# Tuning a minibinder against an L,D-transpeptidase domain

The target is an L,D-TPase catalytic domain-containing protein from Hyphomicrobiales: MNFSEAEPKGSIVINTAERRLYYILGNGKALRYAVGVGKEGLEWAGRDTISSKKSWPEWRPPGEMRSREATKGRLLPARVEGGPNNPLGARALYIGNTLYRVHGTNQPWTVGQANSSGCIRMTNEDVIDLYDRVKVGAQIIVRH

The starting binder, 73 residues long: RYFNPEEFAYLIFPPEGEEDYLDYARENFDEMYESMNSYIKDPKNRKEFLKQYGFKDLEDYEKFMKEFKEYLQ

Folding the sequences together gives this model.
């Protein structure tokens, strides 16, 4: 699709107000993906790089959550292995030295809508496609 | 099915803050259920959804969601 760009080929541009992610192809072209934007996805805007990529990442419930539930007699797992029921879905792209992530989901119906959790989520099909294109070190720009 | 009602709650409704995940699920169940049902009106989405979560069919899905709603009470 057409996309007026100021960013290098191979960059990611996220517009959280639009709930869209763009992968820059060059020559005024970009791929456009729908995203869900959680609370953490709104806590940062700016420019950084993709620091690492993980296929089928494990999910670790926050330690505070696990402790809180344990006092109520509910034992949450220390980790959930990668798989279709995992909140991070099929792939994760990590940004800089932050916890900001672009990732898949176990809730595809939330993609393209307002969300209450997570950072930037995509359908697993879309994040797999993006993952295969993005290189570690690629520029990422997040705008609100 | 790949999860029981408790697992469904914390995997699908993980809270961002200090909320109890069951309270969060109770508060957000109706909106989530409506969104899920709208999503699976498309037959392609429905087939992938049932496979992804291990439901045998829509009847199994609807039975689970009723059990889950009762679990939240």
């Amino acid at each position: 699709m057409n996309f007026s760009e100021a960013e290098p080929k191979g960059s990611i541009v996220i517009n959280t107000a639009e709930r869209r992610l763009y992968y820059i192809l060059g020559n005024g072209k970009a791929l456009r993906y729908a995203v869900g934007v959680g609370k953490e996805g709104l806590e940062w805007a700016g420019r950084d790089t993709i620091s690492s990529k993980k296929s089928w990442p494990e999910w670790r419930p926050p330690g505070e959550m696990r402790s809180r539930e344990a006092t109520k007699g509910r034992l949450l797992p220390a980790r959930v292995e990668g798989g279709p029921n995992n909140p991070l879905g099929a792939r994760a792209l990590y940004i800089g030295n932050t916890l900001y992530r672009v990732h898949g989901t176990n809730q595809p119906w939330t993609v393209g809508q307002a969300n209450s959790s997570g950072c930037i989520r995509m359908t697993n099909e879309d994040v797999i496609d993006l993952y295969d294109r993005v290189k570690v070190g690629a520029q990422i720009i997040v705008r609100h | 099915r790949y999860f029981n009602p408790e697992e469904f709650a914390y995997l699908i409704f993980p809270p961002e803050g200090e909320e109890d995940y069951l309270d969060y699920a109770r508060e957000n169940f109706d909106e989530m259920y409506e969104s899920m049902n709208s999503y699976i009106k498309d037959p392609k989405n429905r087939k992938e959804f049932l496979k992804q979560y291990g439901f045998k069919d829509l009847e199994d899905y609807e039975k689970f969601m009723k059990e889950f709603k009762e679990y939240l009470q």

The target site combined helical residues (Lys39, Glu40, Met65, Arg68, Glu69, Trp109) with loop residues (Trp59, Arg74, Leu76, Val80, Asn85, Pro87, Asn106, Gln107, Ser117). All structures and binding outcomes here were computed, not measured. Each variant was built on the baseline, meaning the best design up to that point.

## Variant 1: M32Q

In the computational screen, M32Q was predicted to leave binding about unchanged. The swap made a greasy side chain in the binder's second helix polar. Neither this variant nor the starting design docked convincingly, so the start remained the baseline.

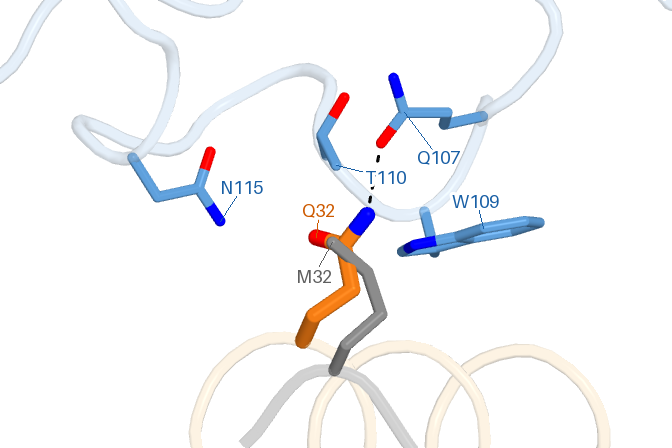
M32Q near target Gln107, Trp109 and Thr110, with the old side chain gray, the new one orange and target residues blue. Each close-up shows one of several predicted models, with close polar atoms joined by dashes; some don't hold up in repeat predictions, and the text doesn't count them.

## Variant 2: M32Y, S35G, Y53F

Against the baseline, M32Y, S35G and Y53F gave about the same predicted binding. Adding a ring and trimming a serine in the binder's second helix, while removing a hydroxyl from its third, still left the placement uncertain. None was kept.

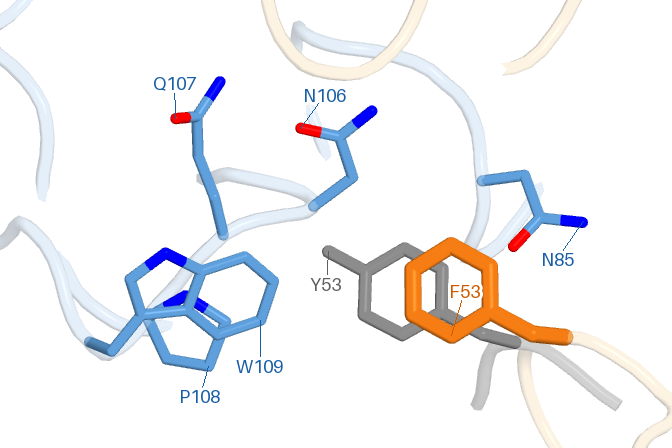
Y53F near target Asn85, Asn106 and Trp109.

## Variant 3: E6L, E19V, D20E

The E6L, E19V, D20E variant was predicted to bind worse. It removed acids from the binder's first helix and the following loop, and lengthened another in that loop. With no reliable pose on either side, contacts couldn't explain the drop, and the baseline stayed.

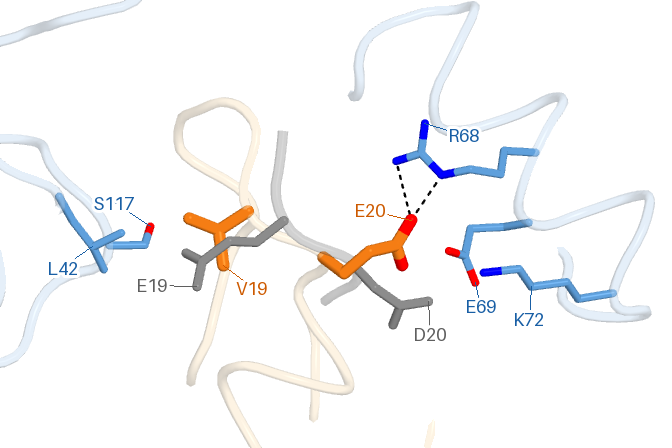
E19V and D20E near target Arg68, Glu69 and Lys72, with the old binder overlaid on the new pose.

## Variant 4: Y10I, P15Y, S35Q

Here's the deal with Y10I, P15Y and S35Q: predicted binding improved, giving a new baseline with a credible pose. Ile10, in the binder's first helix, nestled against target Trp59 and Leu76, a natural home for a branched hydrocarbon. Binder Tyr15 met target Ser117, while binder Gln35 only grazed target Trp109, Thr110 and Gln113. No single swap could take the credit.

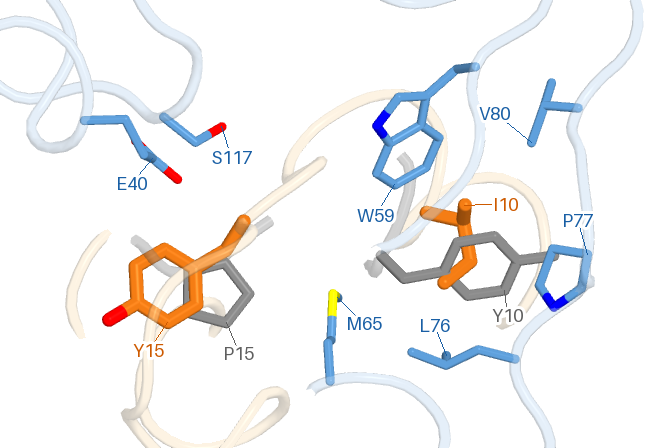
Y10I and P15Y among target Trp59, Met65, Leu76 and Ser117.

## Variant 5: Y15W, E18K

With Y15W and E18K installed, the binder came out weaker in the prediction. In its loop, Tyr15 had rested on target Ser117, and Glu18's backbone had hydrogen-bonded to target Arg68. The pose became uncertain, perhaps from extra bulk or a positive charge near that arginine. Both swaps were dropped.

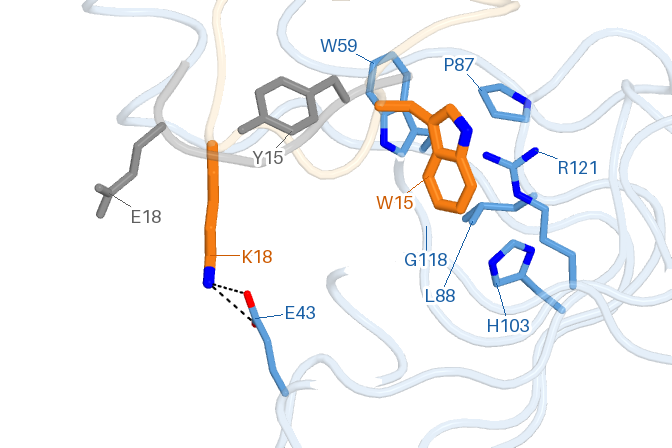
Y15W and E18K, shown with target Trp59, Pro87 and Arg121.

## Variant 6: I12Y, Y53L

Next came I12Y with Y53L. Predicted verdict: a gain, and both were kept. Binder Ile12 had engaged only target Gln107. Tyrosine retained that packing and backbone hydrogen bond, added packing against target Asn106 and Trp109, and hydrogen-bonded to target Asn85.

Meanwhile, binder position 53 gave up Trp109 and a hydrogen bond to the target's Asn106 backbone, with leucine just brushing Asn85. Plausibly, the new tyrosine took over space the old one vacated.

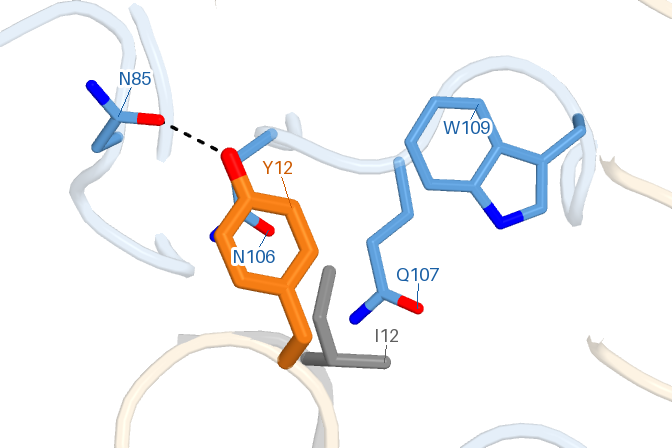
I12Y among target Asn85, Asn106, Gln107 and Trp109.

## Variant 7: L11I, Y39F

L11I and Y39F were predicted to weaken binding sharply, and were discarded. Binder Phe39 covered target Pro108 and Trp109 just as tyrosine had. Binder Ile11 kept its backbone hydrogen bond to target Asn106 but lost leucine's contact with target Val80, and binder Glu16 lost a hydrogen bond to target Trp59. Isoleucine's branching near the backbone looked the likelier problem, though it wasn't tested alone.

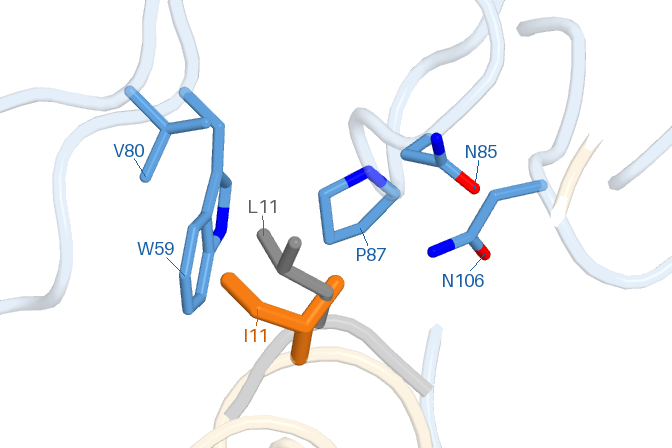
L11I near target Val80, Pro87 and Asn106.

## Variant 8: A9L, Y15P, M32Q

Compared with the baseline, A9L, Y15P and M32Q made a better predicted binder, and all were carried forward. Binder Leu9 reached target Arg74, where alanine had made no lasting contact. The restored binder Pro15 sat on target Met65, whereas tyrosine had lain on target Lys39 and Ser117. Binder Gln32 traded methionine's packing on target Trp109 and Thr110 for a hydrogen bond to Trp109.

Binder Glu16 also settled against target Lys39 and away from the like-charged Glu40. Any of these could have helped.

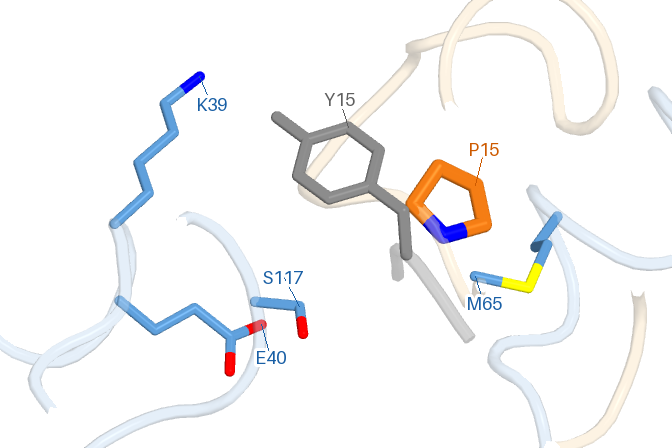
Y15P near target Lys39, Met65 and Ser117.

## Variant 9: Y21F

The Y21F variant was expected to bind about as well, so the baseline stood. Either ring, in the binder's second helix, lay against target Met65, Glu69 and Leu76, with a backbone hydrogen bond to Glu69. The hydroxyl apparently added little.

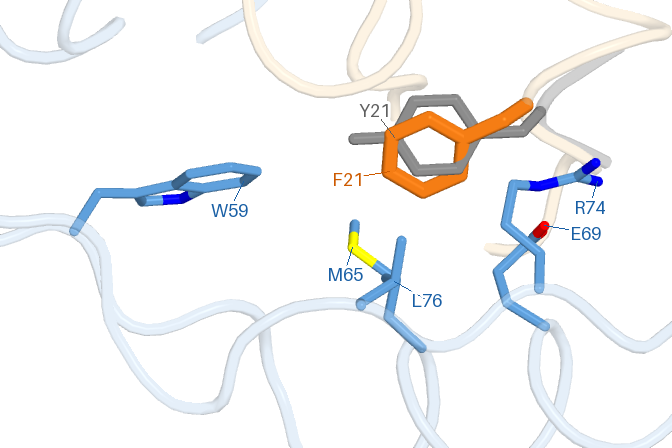
Y21F beside target Met65, Glu69 and Leu76.

## Variant 10: Y12L

As for Y12L, its predicted binding was far worse, and it was rejected. This lone swap cost the binder its well-defined pose. Leucine could offer neither a hydrogen bond to target Asn85 nor a flat ring for target Asn106, Gln107 and Trp109, suggesting that binder Tyr12 was an anchor.

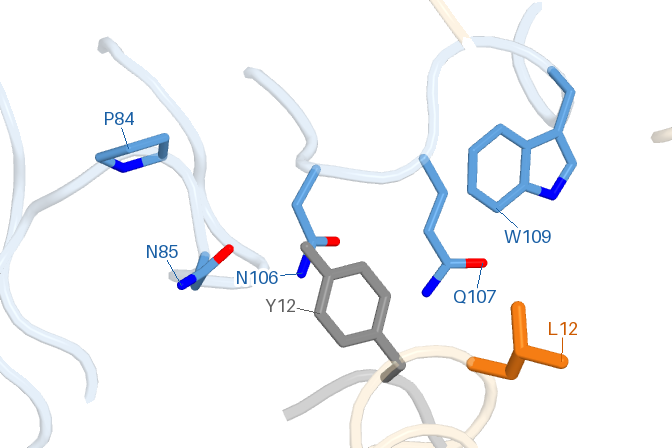
Y12L among target Asn85, Asn106, Gln107 and Trp109.

## Variant 11: L9M, L11V, Y21F

With L9M, L11V and Y21F in place, the modelled binder was much inferior, with no dependable pose, and was dropped. Y21F alone had been neutral, so suspicion fell on replacing the binder leucines: Leu9 against target Arg74, and Leu11 against target Val80.

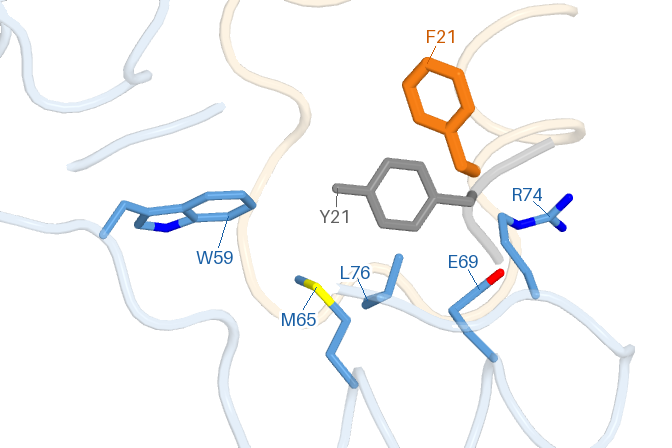
Y21F near target Met65, Glu69 and Leu76, with the variant overlaid on the earlier pose.

## Variant 12: Y12I, E18G, L22E

Then came Y12I, E18G and L22E. Computed verdict: a large loss, so nothing was kept. Docking became uncertain, and removing binder Tyr12 may have been enough, given variant 10. Binder Leu22 had also leaned on target Arg74, while binder Glu18 had only skimmed target Arg68.

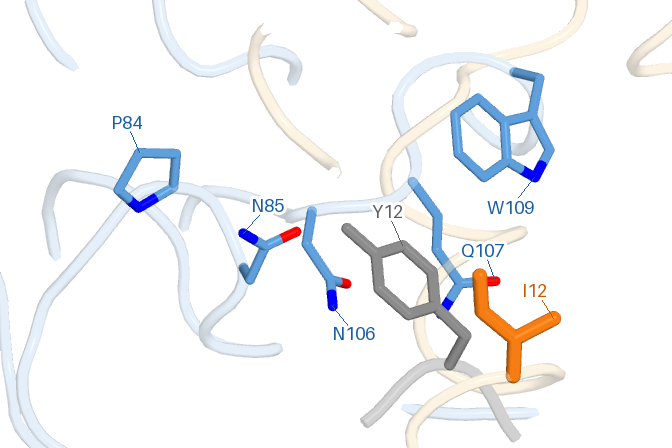
Y12I near target Asn85, Gln107 and Trp109, with the variant superposed on the earlier pose.

## Variant 13: L11K, E16S

In the screen, L11K with E16S was predicted to weaken binding, leaving the baseline as it was. Binder Lys11 kept the backbone bond to target Asn106 but lost Val80, a hydrophobic neighbor ill suited to a charge. Binder Ser16 held only target Ser117, losing glutamate's contacts with Gly38 and Lys39. Binder Tyr12's hydrogen bond to target Asn85 also disappeared.

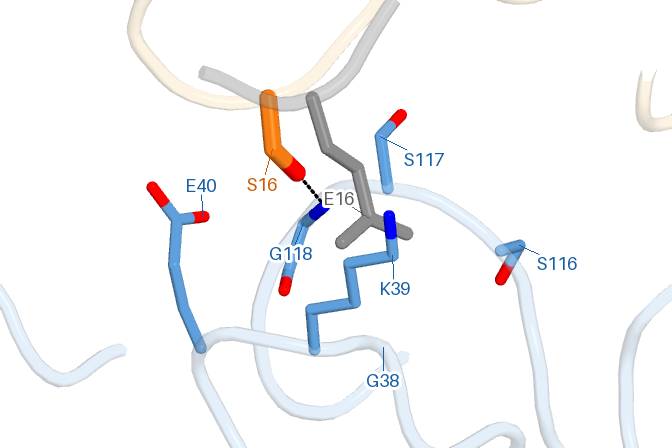
E16S near target Lys39, Glu40 and Ser117.

## Variant 14: E16S

Against the baseline, E16S alone gave a better predicted binder and was adopted. Binder Glu16 had touched target Gly38, Lys39 and Ser117 and hydrogen-bonded to Lys39's backbone. Serine stayed against Lys39 and hydrogen-bonded to target Glu40, a better partner for a hydroxyl than for another acid.

Binder Pro14 also gained packing on target Pro87 and a backbone hydrogen bond to Ser117. This result pointed to L11K as the liability in variant 13.

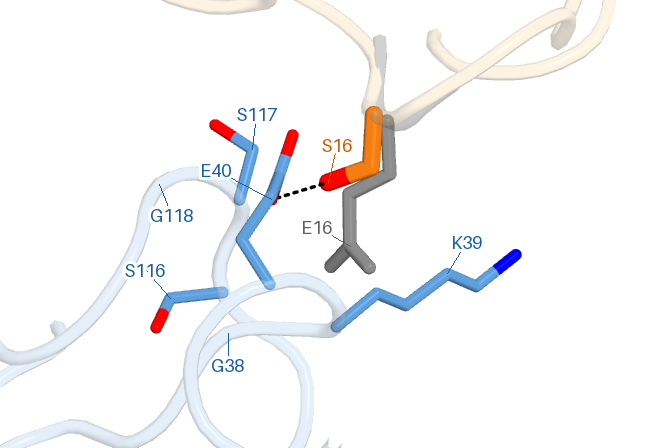
E16S beside target Gly38, Lys39, Glu40 and Ser117.

## Variant 15: L11T, S16E, L53Q

The L11T, S16E, L53Q variant was computed to bind far worse and was set aside. Binder Thr11 still touched target Val80 and added Pro87, while binder Gln53 reached target Trp109 and the Asn106 backbone. But going back to glutamate at binder position 16 forfeited the bond to target Glu40, and binder Pro14's recent gains vanished, as did binder Leu9's contact with target Arg74. The new contacts evidently didn't compensate.

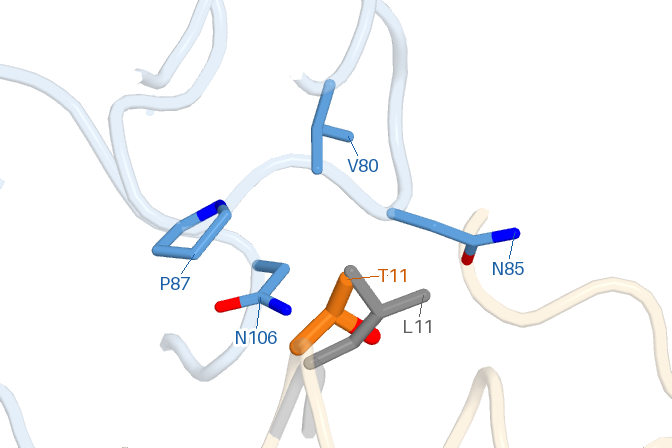
L11T near target Val80, Pro87 and Asn106.

## Variant 16: L9F, E18I

Here's how L9F with E18I went: predicted binding fell steeply, and neither was kept. A ring might have crowded target Arg74, where binder Leu9 had sat, or isoleucine might have disturbed the binder loop near target Arg68. Without a trustworthy pose, the cause stayed open.

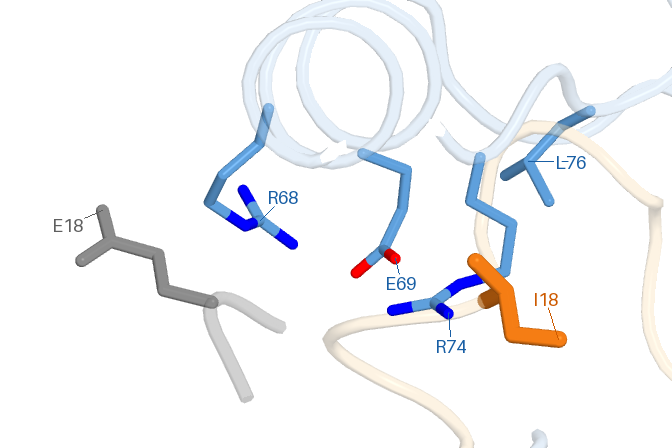
E18I near target Arg68 and Glu69, with the variant overlaid on the earlier pose.

## Variant 17: L11Y, Q35Y, L53K

With L11Y, Q35Y and L53K installed, the binder was predicted to be far weaker, and the baseline held. Binder Tyr11 added target Asn85 to its Val80 contact, binder Tyr35 added target Gln113 to Trp109, and binder Lys53 hydrogen-bonded to the target backbone at Pro84 and Asn106. However, binder Gln52 lost target Pro84, and binder Pro14 lost target Pro87. The larger side chains may have displaced useful neighbors.

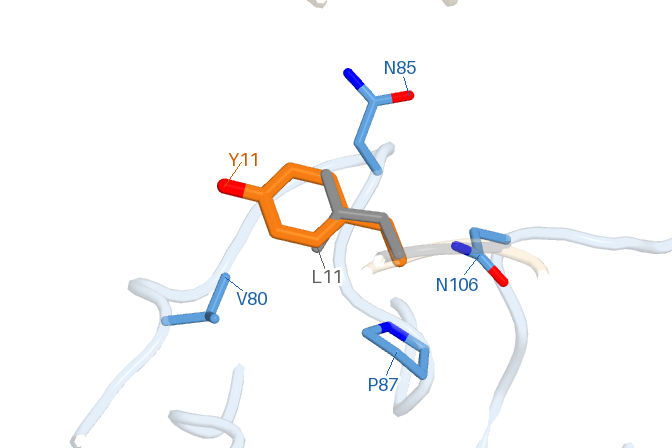
L11Y near target Val80, Asn85 and Pro87.

## The overall best design

Variant 14 finished on top, with a confidently modelled interface and far better predicted binding than the start. It carried A9L, Y10I, I12Y, E16S, M32Q, S35Q and Y53L.

Its sequence: RYFNPEEFLILYFPPSGEEDYLDYARENFDEQYEQMNSYIKDPKNRKEFLKQLGFKDLEDYEKFMKEFKEYLQ

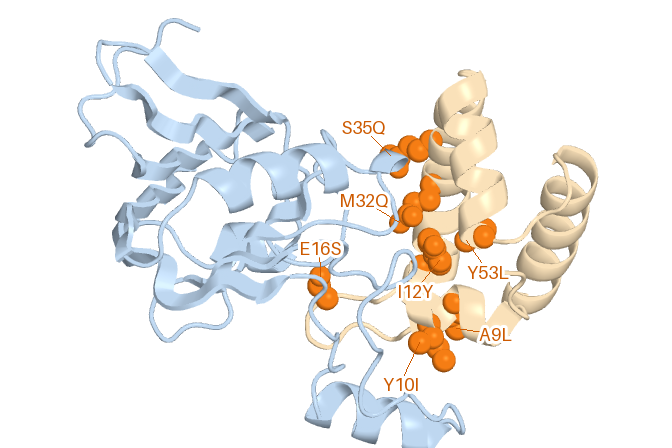
The final complex, with the target pale blue, the binder pale orange and side chains differing from the start as orange spheres.

## What this target wants

The predictions favored tyrosine at binder position 12, with its ring against target Asn106, Gln107 and Trp109 and a hydrogen bond to Asn85. They also favored a small hydroxyl side chain at binder position 16, facing target Glu40. Single swaps supported both choices.

The best model placed medium-sized aliphatic residues along the binder's first helix: Leu9 on target Arg74, Ile10 on Leu76 and Leu11 on Val80. Every variant replacing Leu11 fared worse, though each carried other swaps too. Binder position 21 accepted tyrosine or phenylalanine against target Met65, Glu69 and Leu76.

Around that core, binder Pro14 and Pro15 covered target Trp59, Pro87 and Met65, and binder Asp20 formed a salt bridge with target Lys72. Binder Gln35, Met36, Tyr39 and Phe49 surrounded target Trp109, while binder Gln52 hydrogen-bonded to the target backbone at Pro84 and Asn106.

The predictions argued against an aliphatic residue at binder position 12, lysine at 11 or glutamate at 16, and against chasing extra contacts at the expense of established ones.